# Learning the surface of a Pet c 1-like allergen, one mutation at a time

The target is a Pet c 1-like allergen from *Syzygium oleosum*, a relative of the birch pollen allergen Bet v 1. The binder is a nanobody, a single antibody domain that reaches its target mainly through three loops: CDR1, CDR2 and CDR3. Both chains are numbered sequentially from their first residue, not by an antibody scheme.

Target sequence: MAQLVKAENRSKDQLVWVVELQSSAEKVYDFYKKKCYEFPKIMPLVLLKVELVSGERNCVGSVRRWTFVDDKCGSLKDTVEAINDEEKSITWALLDGEVLKKLYKSLKVEYQFTAKDKGCTATVTLTFEKKGDGFPEPAKCGEVIKSMLLAVDAYLLTH

Starting nanobody: QVQLQESGGGLVQAGGSLRLSCAASGTTFRILDAGWYRQAPGKEREFVATISIGDSTNYADSVKGRFTISRDNAKNTVYLQMNSLKPEDTAVYYCAVAALILTRPPGIELYWGQGTQVTVSS

Backbone model:
Amino acid sequence: MAQLVKAENRSKDQLVWVVELQSSAEKVYDFYKKKCYEFPKIMPLVLLKVELVSGERNCVGSVRRWTFVDDKCGSLKDTVEAINDEEKSITWALLDGEVLKKLYKSLKVEYQFTAKDKGCTATVTLTFEKKGDGFPEPAKCGEVIKSMLLAVDAYLLTH
Amino acid sequence: QVQLQESGGGLVQAGGSLRLSCAASGTTFRILDAGWYRQAPGKEREFVATISIGDSTNYADSVKGRFTISRDNAKNTVYLQMNSLKPEDTAVYYCAVAALILTRPPGIELYWGQGTQVTVSS
């Protein structure tokens, strides 16, 4: 399940979640690599839109803006920092955000999809640097990330 | 394809409690995400609370600590427990459900209920 992994030095911490999915690793990876712009269709109560801001769609270096339905969450920008087709892993890095940049100097999420006999395991590593010792750890980000994975899984099982 | 029926509204004194229910029924479906919204006279519809397929919740600042959203997937029902009610909570409350439709063609559809009146007297 989800596990907190904390680095010994003070500059970075990690949270790790393990989420079991029924869809194949190939399908979920393909969605995260090529179809993230469909998230508003899958989660219409959470996301208003996802749009390419710069770079080439679905490539390392692309910059996206994620706009949430809830105005107090505002929007955020991320970039695709890494793609590894052989490992089925993708890293997204936070560039800007009306809420998250008030809490974190840096925030990255790495998705790793590992095949099973049926379905796959999604290992999600959230690497972050807080702006100060008194700032909260991003457990809420993990809840949202897990919900997105579960929504994608449910969607893919019927498509 | 899916119908939502809200219940549990009514008249209550300030400081009181109400529990709203939103029962989803219809052809084969799964609830992915759900939420509660409200509209007071002369105002735009506003967000109250949401609950995701992974049970992550989110609340408007005005209701945080007083309202609790929950769901029962076996009954396809979403709840809003409203405690410490105030006159400014007076509104028509609407349930919204993002449902995965499992019949042909499959898809994700957003449904809204007809609304239930909540009136909080001073």
């Amino acid at each position: 399940m989800a596990q907190l992994v904390k680095a010994e030095n003070r500059s970075k911490d990690q949270l790790v979640w393990v989420v079991e999915l029924q869809s194949s690793a190939e399908k979920v990876y393909d969605f995260y690599k090529k179809k993230c712009y469909e998230f508003p269709k899958i989660m219409p109560l959470v996301l208003l839109k996802v749009e390419l801001v710069s770079g080439e769609r679905n490539c390392v270096g692309s910059v996206r803006r994620w706009t949430f339905v809830d105005d107090k969450c505002g929007s955020l920008k991320d970039t695709v920092e890494a793609i590894n087709d052989e490992e089925k892993s993708i890293t997204w890095a936070l560039l800007d955000g009306e809420v998250l940049k008030k809490l974190y100097k840096s925030l990255k999420v790495e998705y790793q999809f590992t095949a099973k006999d049926k379905g796959c395991t999604a290992t999600v590593t959230l690497t972050f640097e807080k702006k100060g010792d008194g700032f909260p750890e991003p457990a809420k980000c993990g809840e949202v990330i897990k919900s997105m994975l579960l929504a994608v899984d449910a969607y893919l099982l019927t498509h | 394809q899916v119908q939502l029926q809200e219940s549990g509204g009514g008249l209550v004194q300030a400081g009181g409690s109400l529990r709203l229910s939103c029962a989803a029924s219809g052809t084969t479906f799964r609830i992915l995400d759900a939420g509660w919204y409200r509209q007071a006279p002369g105002k735009e519809r506003e967000f109250v609370a949401t609950i995701s397929i992974g049970d992550s919740t989110n609340y408007a600042d005005s209701v945080k600590g007083r309202f609790t959203i929950s769901r029962d997937n076996a009954k396809n029902t979403v709840y809003l427990q409203m405690n410490s009610l105030k006159p400014e909570d007076t509104a028509v409350y609407y349930c919204a459900v993002a449902a995965l439709i499992l019949t042909r063609p499959p898809g994700i559809e957003l449904y809204w209920g007809q609304g239930t009146q909540v009136t909080v007297s001073s």

In the starting model, the nanobody sat across a nonpolar loop of the target (P44 and L45) and two helical stretches. CDR2 lay along the helix holding K140, E143, S147 and L150, with the binder's I53 against S147, L150 and A151. CDR3 reached I42, Y155 and T158, while framework residues Y37 and F47 covered L45 and D70. Polar links came from the binder's S52 to S147, N58 to D70, and D61 to K72.

Structures and outcomes alike are computed, not measured, so experiments could disagree with any of them. Each candidate below is compared with the parent sequence, the running best at that point.

## 1. Positions 58, 101 and 107

The first candidate carried N to L at position 58, I to L at position 101 and G to R at position 107. In CDR2, N58 hydrogen-bonded to the target's D70. The two CDR3 residues, I101 and G107, had no lasting contact with the target.

Computed binding hardly moved, and the parent sequence stayed. None of the three new side chains settled against the target. Losing the D70 bond carried no visible net cost, though with three mutations together a small loss and a small gain could have cancelled.

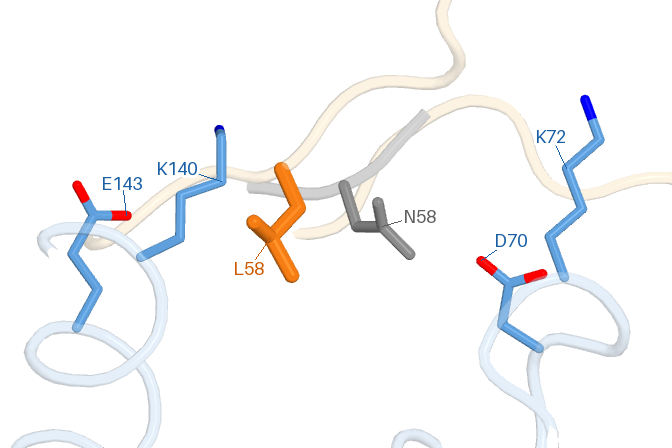
N58L in close-up, with the old side chain gray, the new one orange and target residues D70, K72, K140 and E143 blue. Only one of the repeated predictions is pictured each time, with dashes for its possible hydrogen bonds; the discussion ignores those that don't recur across predictions.

## 2. Position 54

Next came G to Y at position 54, in CDR2. The glycine lay beside the target's S147 and L150, touching them only lightly.

This candidate was predicted to bind far more weakly, so the parent sequence stayed. The model found no placement for Y54 that could be trusted, so there are no new contacts to read. A likely reason is size: a large aromatic side chain replaced a residue with none.

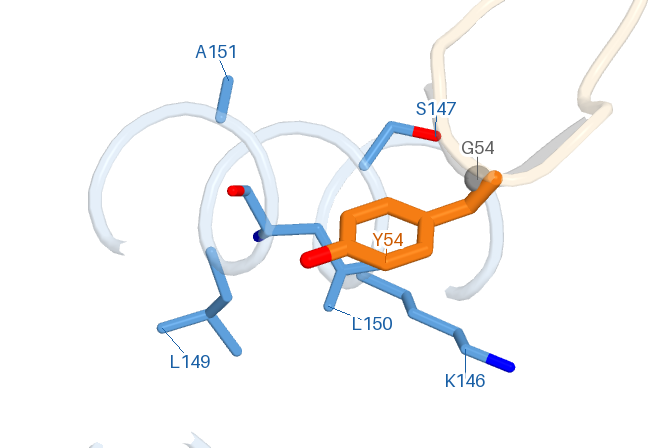
G54Y laid onto the earlier design's pose, near target residues K146, S147, L149, L150 and A151.

## 3. Positions 28, 98 and 103

This candidate combined T to I at position 28 in CDR1 with A to L at position 98 and T to G at position 103, both in CDR3. Only A98 had been in firm contact, resting on the target's P44.

By the score it was far inferior, and it was dropped. The modelled pose was too uncertain to show what L98 or its companions did. The drop belongs to the trio, and nothing here says which member caused it.

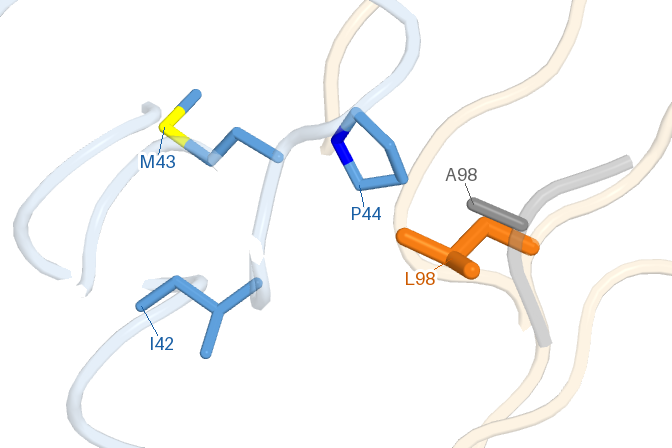
A98L beside target residues I42, M43 and P44.

## 4. Position 56

Here S to R was tried at position 56, in CDR2. The serine sat against the target's E143, an acidic residue that might seem to invite a positive partner.

Computed binding went down, and the parent sequence was kept. R56 did form a salt bridge with E143 and also touched V144. Elsewhere, the binder's L110 gained P44, but D33 lost L45 and the backbone of T57 lost its hydrogen bond to K140. The new attraction evidently did not pay for itself, perhaps because K140 brings a second positive charge to the same area.

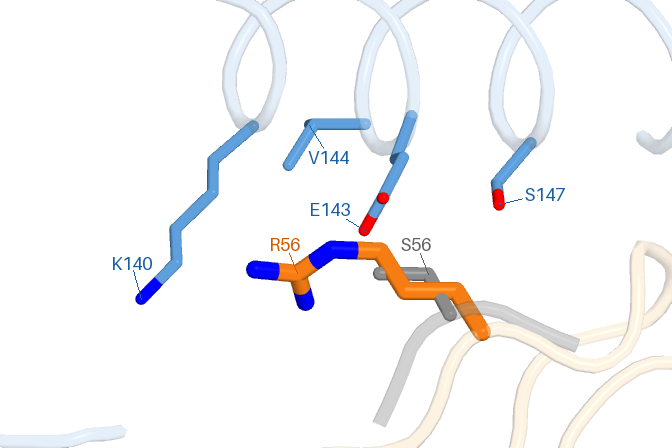
S56R with target residues K140, E143, V144 and S147.

## 5. Position 53

The mutation was I to W at position 53, in the middle of CDR2. This isoleucine packed against the target's S147, L150 and A151.

The candidate was predicted to bind much more weakly and went no further. W53 had no reliable modelled position, so its contacts cannot be described. Both residues are largely nonpolar, which makes the tryptophan's greater bulk the likelier problem.

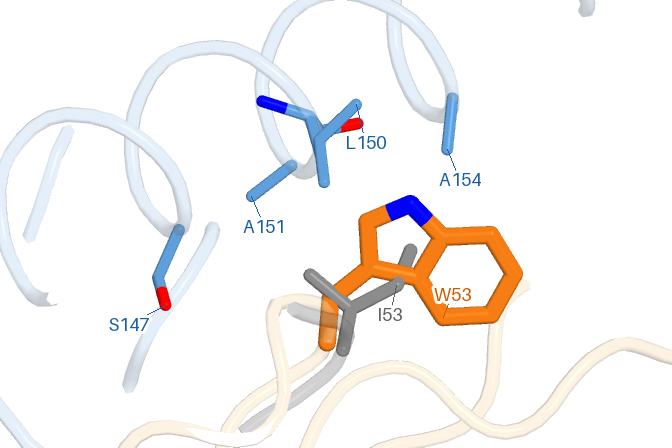
I53W near target residues S147, L150, A151 and A154.

## 6. Positions 54 and 98

Two mutations came together: G to D at position 54 in CDR2, and A to F at position 98 in CDR3. The glycine lightly met the target's S147 and L150; the alanine rested on P44.

Computed binding fell sharply, leaving the parent sequence in place. Neither new side chain was placed with confidence. The pair failed as a pair in this background, which does not show that either mutation is harmful alone.

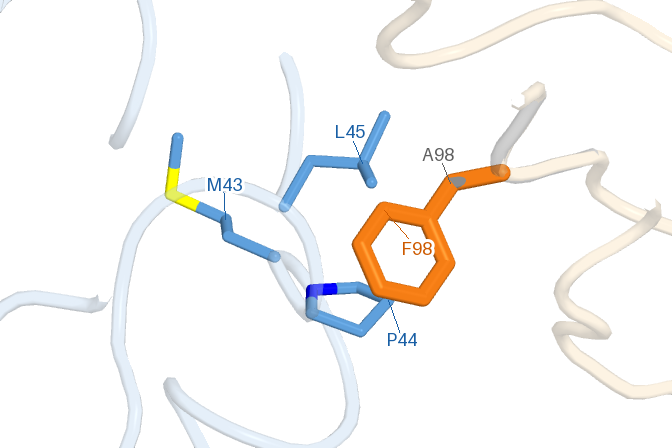
A98F laid onto the earlier design's pose, near target residues M43, P44 and L45.

## 7. Position 53 again

This time I to F was tried at position 53, where the parent's isoleucine still covered S147, L150 and A151 on the target helix.

The result was far inferior by the score, and the isoleucine remained. F53 was placed clearly: it kept L150 and reached A154, but gave up S147 and A151. Phenylalanine is nonpolar too, so the size and shape of the side chain probably matter here as well as its greasiness.

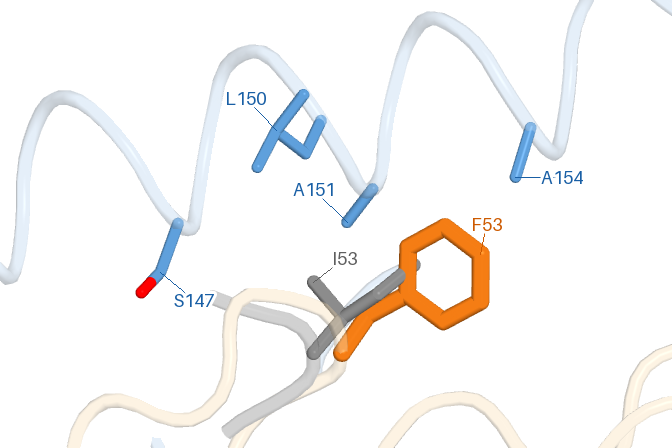
I53F with target residues S147, L150, A151 and A154.

## 8. Positions 32 and 107

The candidate paired L to F at position 32 in CDR1 with G to D at position 107 in CDR3. L32 only grazed the target's I42 and A154, and G107 had no stable partner.

Despite the apparent room for improvement, it was predicted to bind far more weakly and was set aside. F32 packed against I42, A151, A154 and Y155, and D107 made a salt bridge with K41. Meanwhile the binder's L100 lost A154. That loss may hint at crowding by the larger ring, but the contacts alone do not account for so large a drop.

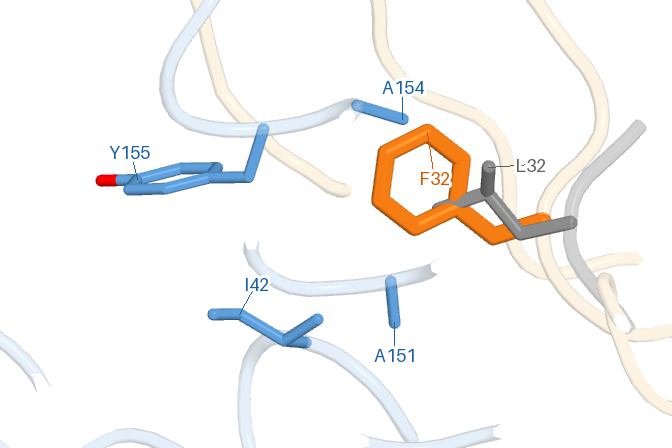
L32F among target residues I42, A151, A154 and Y155.

## 9. Position 53, with a polar residue

Now the mutation was I to N at position 53. The same three helix residues, S147, L150 and A151, were at stake.

Computed binding went down, and the parent sequence held. N53 kept only a faint touch on L150, and the binder's L102 in CDR3 let go of T158. Asparagine is polar, so it was probably a poor substitute for isoleucine against the nonpolar L150 and A151.

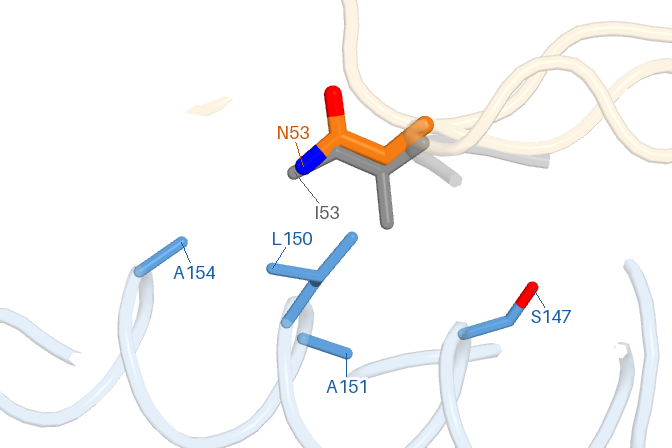
I53N with target residues S147, L150, A151 and A154.

## 10. Positions 33 and 56

D to Y at position 33 in CDR1 joined S to R at position 56 in CDR2. D33 packed on the target's L45, and S56 on E143.

The candidate came out far inferior by the score and was rejected. No dependable pose emerged for either residue. R56 alone had already lowered predicted binding, but less severely, so the deeper fall came with Y33 present, either through its own effect or through the combination.

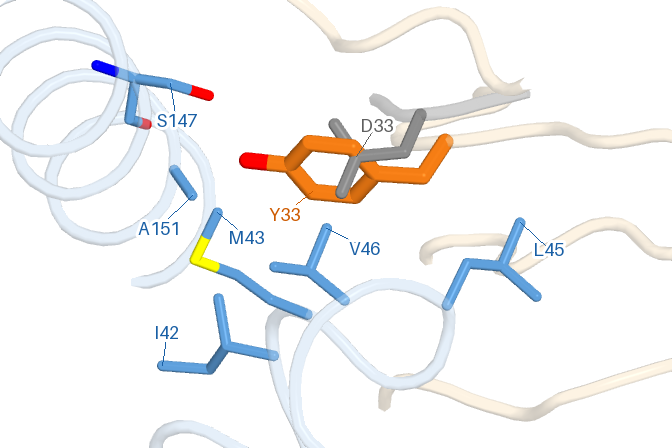
D33Y near target residues I42, M43, L45, V46, S147 and A151.

## 11. Positions 52, 98 and 108

Three mutations arrived at once: S to M at position 52 in CDR2, with A to F at position 98 and I to M at position 108, both in CDR3. S52 hydrogen-bonded to the target's S147, A98 rested on P44, and I108 packed on I42 and Y155.

Computed binding went up, and this candidate became the new parent sequence. M52 packed on M43, V46, V144 and S147; F98 covered I42 as well as P44; M108 kept its old partners. Some contacts disappeared: D33 with L45, L100 with A154, and L102 with T158. Larger nonpolar side chains at 52 and 98 probably suit these largely nonpolar neighbors, but the trio shares the credit.

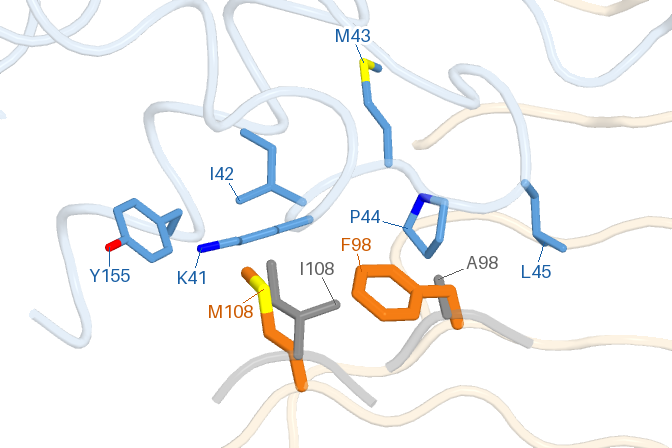
A98F and I108M with target residues K41, I42, M43, P44, L45 and Y155.

## 12. Positions 52 and 96

From the new parent sequence, M to Y at position 52 in CDR2 was combined with A to Y at position 96 in CDR3. M52 covered M43, V46, V144 and S147 on the target, while A96 sat against L45.

Predicted binding weakened greatly, so both original residues stayed. Neither tyrosine had a trustworthy position. Two small or flexible side chains had become bulky rings, and crowding is a reasonable guess, though the pair cannot be separated.

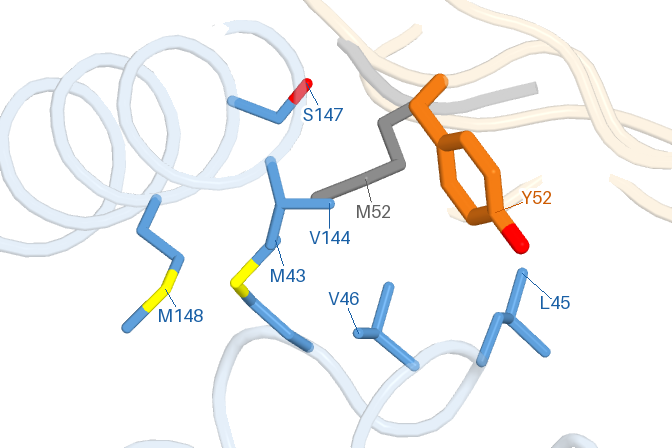
M52Y near target residues M43, L45, V46, V144, S147 and M148.

## 13. Positions 34 and 54

This candidate introduced two positive charges: A to K at position 34 in CDR1 and G to R at position 54 in CDR2. A34 brushed the target's L45, and G54 lightly met S147 and L150.

It was much inferior by the score, and the parent sequence remained. The model could not place either new side chain with confidence. Charge may be part of the trouble, since L45 is nonpolar and K146, near position 54, is itself positive.

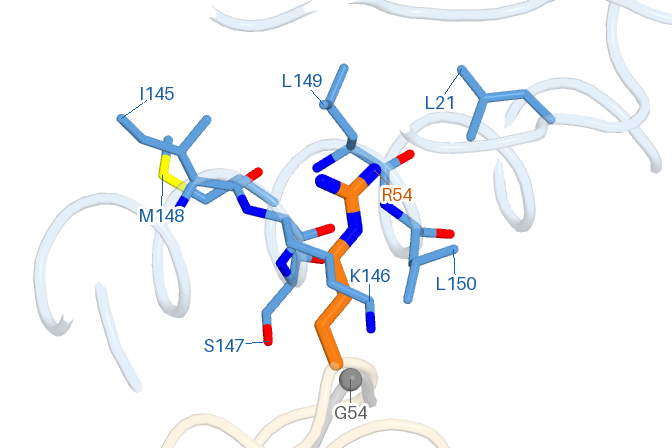
G54R laid onto the earlier design's pose, near target residues L21, I145, K146, S147, M148, L149 and L150.

## 14. Positions 30 and 54

R to L at position 30 in CDR1 was paired with G to A at position 54 in CDR2. R30 made only passing contact with the target's A154, and G54 was still a light neighbor of S147 and L150.

Computed binding was essentially unchanged, so neither mutation was carried forward. A54 packed on K146 and S147, and its backbone hydrogen-bonded to S147. L32 gained A154 and D33 regained L45, whereas L100 lost T158; L30 had no stable contact. The gains and losses may simply have balanced.

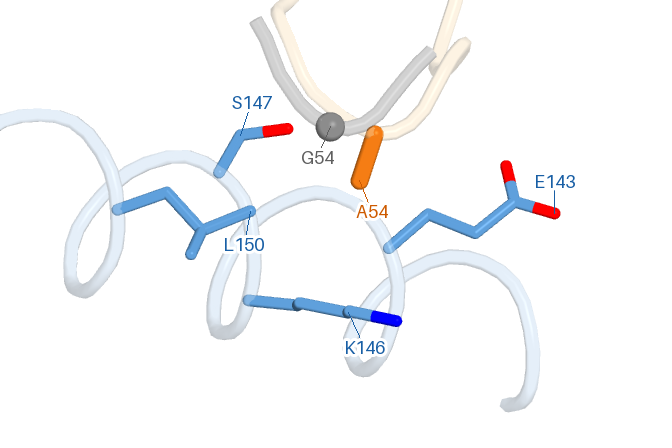
G54A with target residues E143, K146, S147 and L150.

## 15. Position 56, with an aromatic residue

A single mutation, S to F at position 56, returned to the spot in CDR2 where serine packed on the target's E143.

The candidate was predicted to bind more tightly and became the parent sequence. F56 packed on both E143 and V144, while T57 lost its backbone hydrogen bond to K140. A large, uncharged aromatic ring probably gains from covering V144 without adding a positive charge near K140.

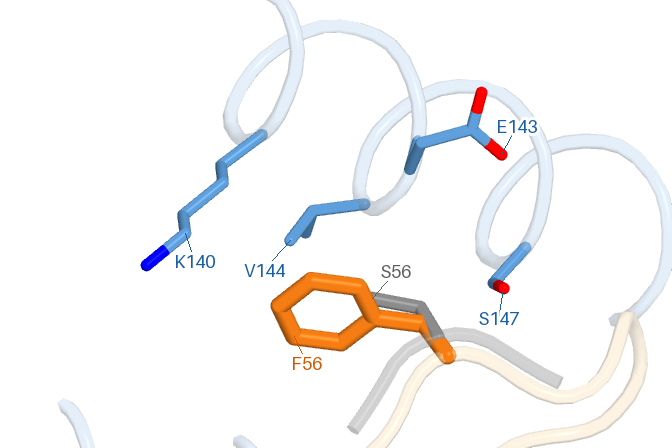
S56F with target residues K140, E143, V144 and S147.

## 16. Positions 106 and 107

The next pair was P to T at position 106 and G to H at position 107, neighbors in CDR3. P106 packed on the target's T158, which G107 barely reached.

The score showed no meaningful change, and the parent sequence stayed. T106 still packed on T158, and H107 added little. Elsewhere, I53 gained S147 while M52 lost M43. With the local contacts so similar, a flat result is unsurprising.

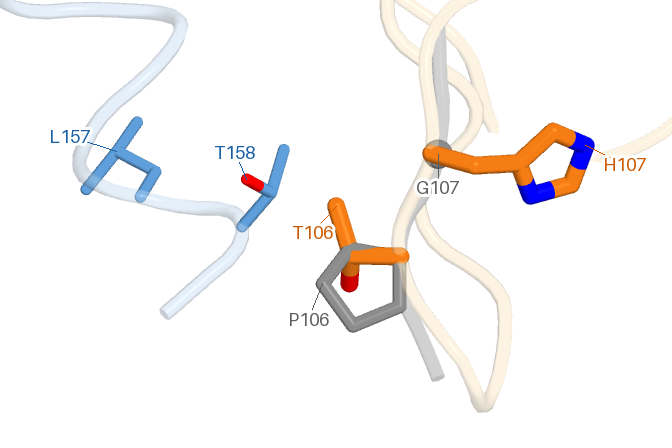
P106T and G107H with target residues L157 and T158.

## 17. Positions 54 and 58

Both mutations lay in CDR2: G to D at position 54 and N to L at position 58. G54 touched S147 and L150 lightly, and N58 held its hydrogen bond to the target's D70.

Computed binding rose, and this candidate replaced the parent sequence. D54 formed a salt bridge with K146, hydrogen-bonded to S147 and packed on S147 and L150, despite lying near the like-charged E143. L58 packed on V46. T50 gained a hydrogen bond to the backbone of L45, and L110 gained P44. In exchange, M52 lost M43, and I53 lost A151 and its backbone hydrogen bond to S147. Opposite charge at K146 and nonpolar contact at V46 plausibly helped, but their shares are unknown.

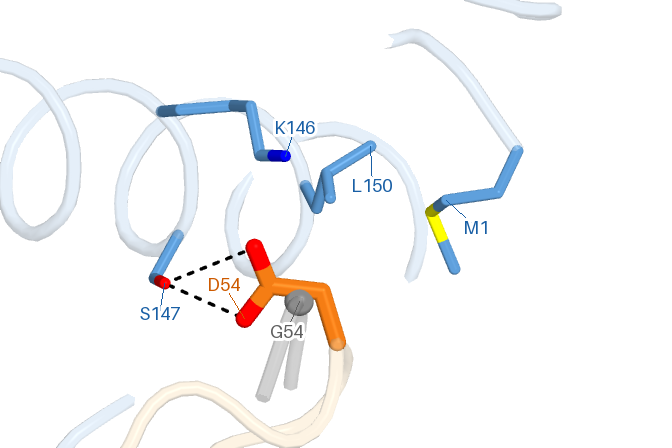
G54D with target residues M1, K146, S147 and L150.

## 18. Positions 32 and 56

L to V at position 32 in CDR1 came with F to K at position 56 in CDR2. L32 just reached the target's A154, and F56 packed on E143 and V144.

The candidate was predicted to bind far more weakly, and the parent sequence stood. V32 lost its slight contact. K56 kept E143 but not V144; T57 regained its backbone hydrogen bond to K140, and L110 lost P44. Trading a nonpolar ring for a positive charge probably hurt, although V32 may have contributed.

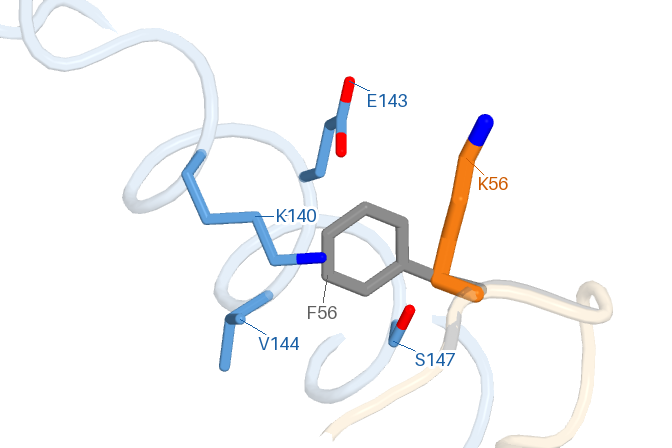
F56K with target residues K140, E143, V144 and S147.

## The finished design

The best design was the candidate from trial 17. It differs from the start by S52M, G54D, S56F, N58L, A98F and I108M, and its predicted binding is far stronger.

Final nanobody: QVQLQESGGGLVQAGGSLRLSCAASGTTFRILDAGWYRQAPGKEREFVATIMIDDFTLYADSVKGRFTISRDNAKNTVYLQMNSLKPEDTAVYYCAVFALILTRPPGMELYWGQGTQVTVSS

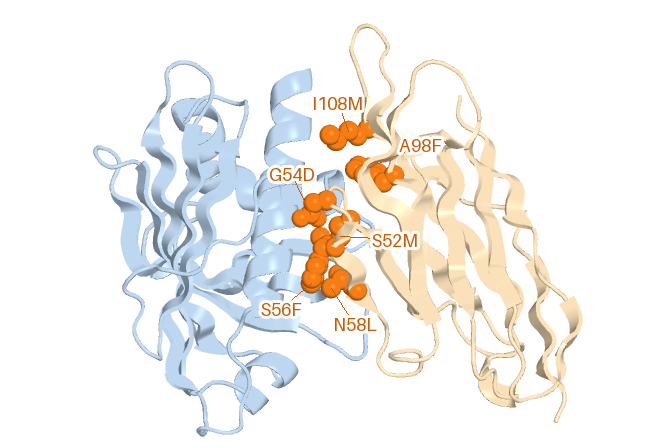
The whole final complex, with the target pale blue, the binder pale orange and the side chains that differ from the start shown as orange spheres.

## What this target wants from a binder

The predictions favor a mostly nonpolar binding face with a few well-placed polar contacts. Position 53 is the most demanding: isoleucine outperformed tryptophan, phenylalanine and asparagine there, so a medium-sized, branched nonpolar side chain looks best beside L150. Position 56 favors phenylalanine, which covers E143 and V144. Arginine formed a salt bridge there and still lost ground, and lysine also fared badly, though alongside another mutation.

Position 54 depends on its surroundings. Aspartate can pair with K146 and S147, but it appeared in both a losing pair and a winning one. Alanine came with no net change, while tyrosine failed alone and arginine failed in a pair. Leucine at 58 can cover V46, but its benefit was seen only beside D54; an earlier trio containing it was neutral.

Methionine at 52 and phenylalanine at 98 suit the nonpolar stretch from I42 to V46 in the final model. Both arrived together with methionine at 108, so their separate worth is unproven, and F98 had failed earlier in another pair. Around them, Y37, A96 and L110 cover L45, T50 bonds to its backbone, and L100 and P106 reach T158.

The main things to avoid are extra bulk at 53 and positive charge at 56. More broadly, a new contact is not a gain by itself: several candidates added contacts and were still predicted to bind more weakly.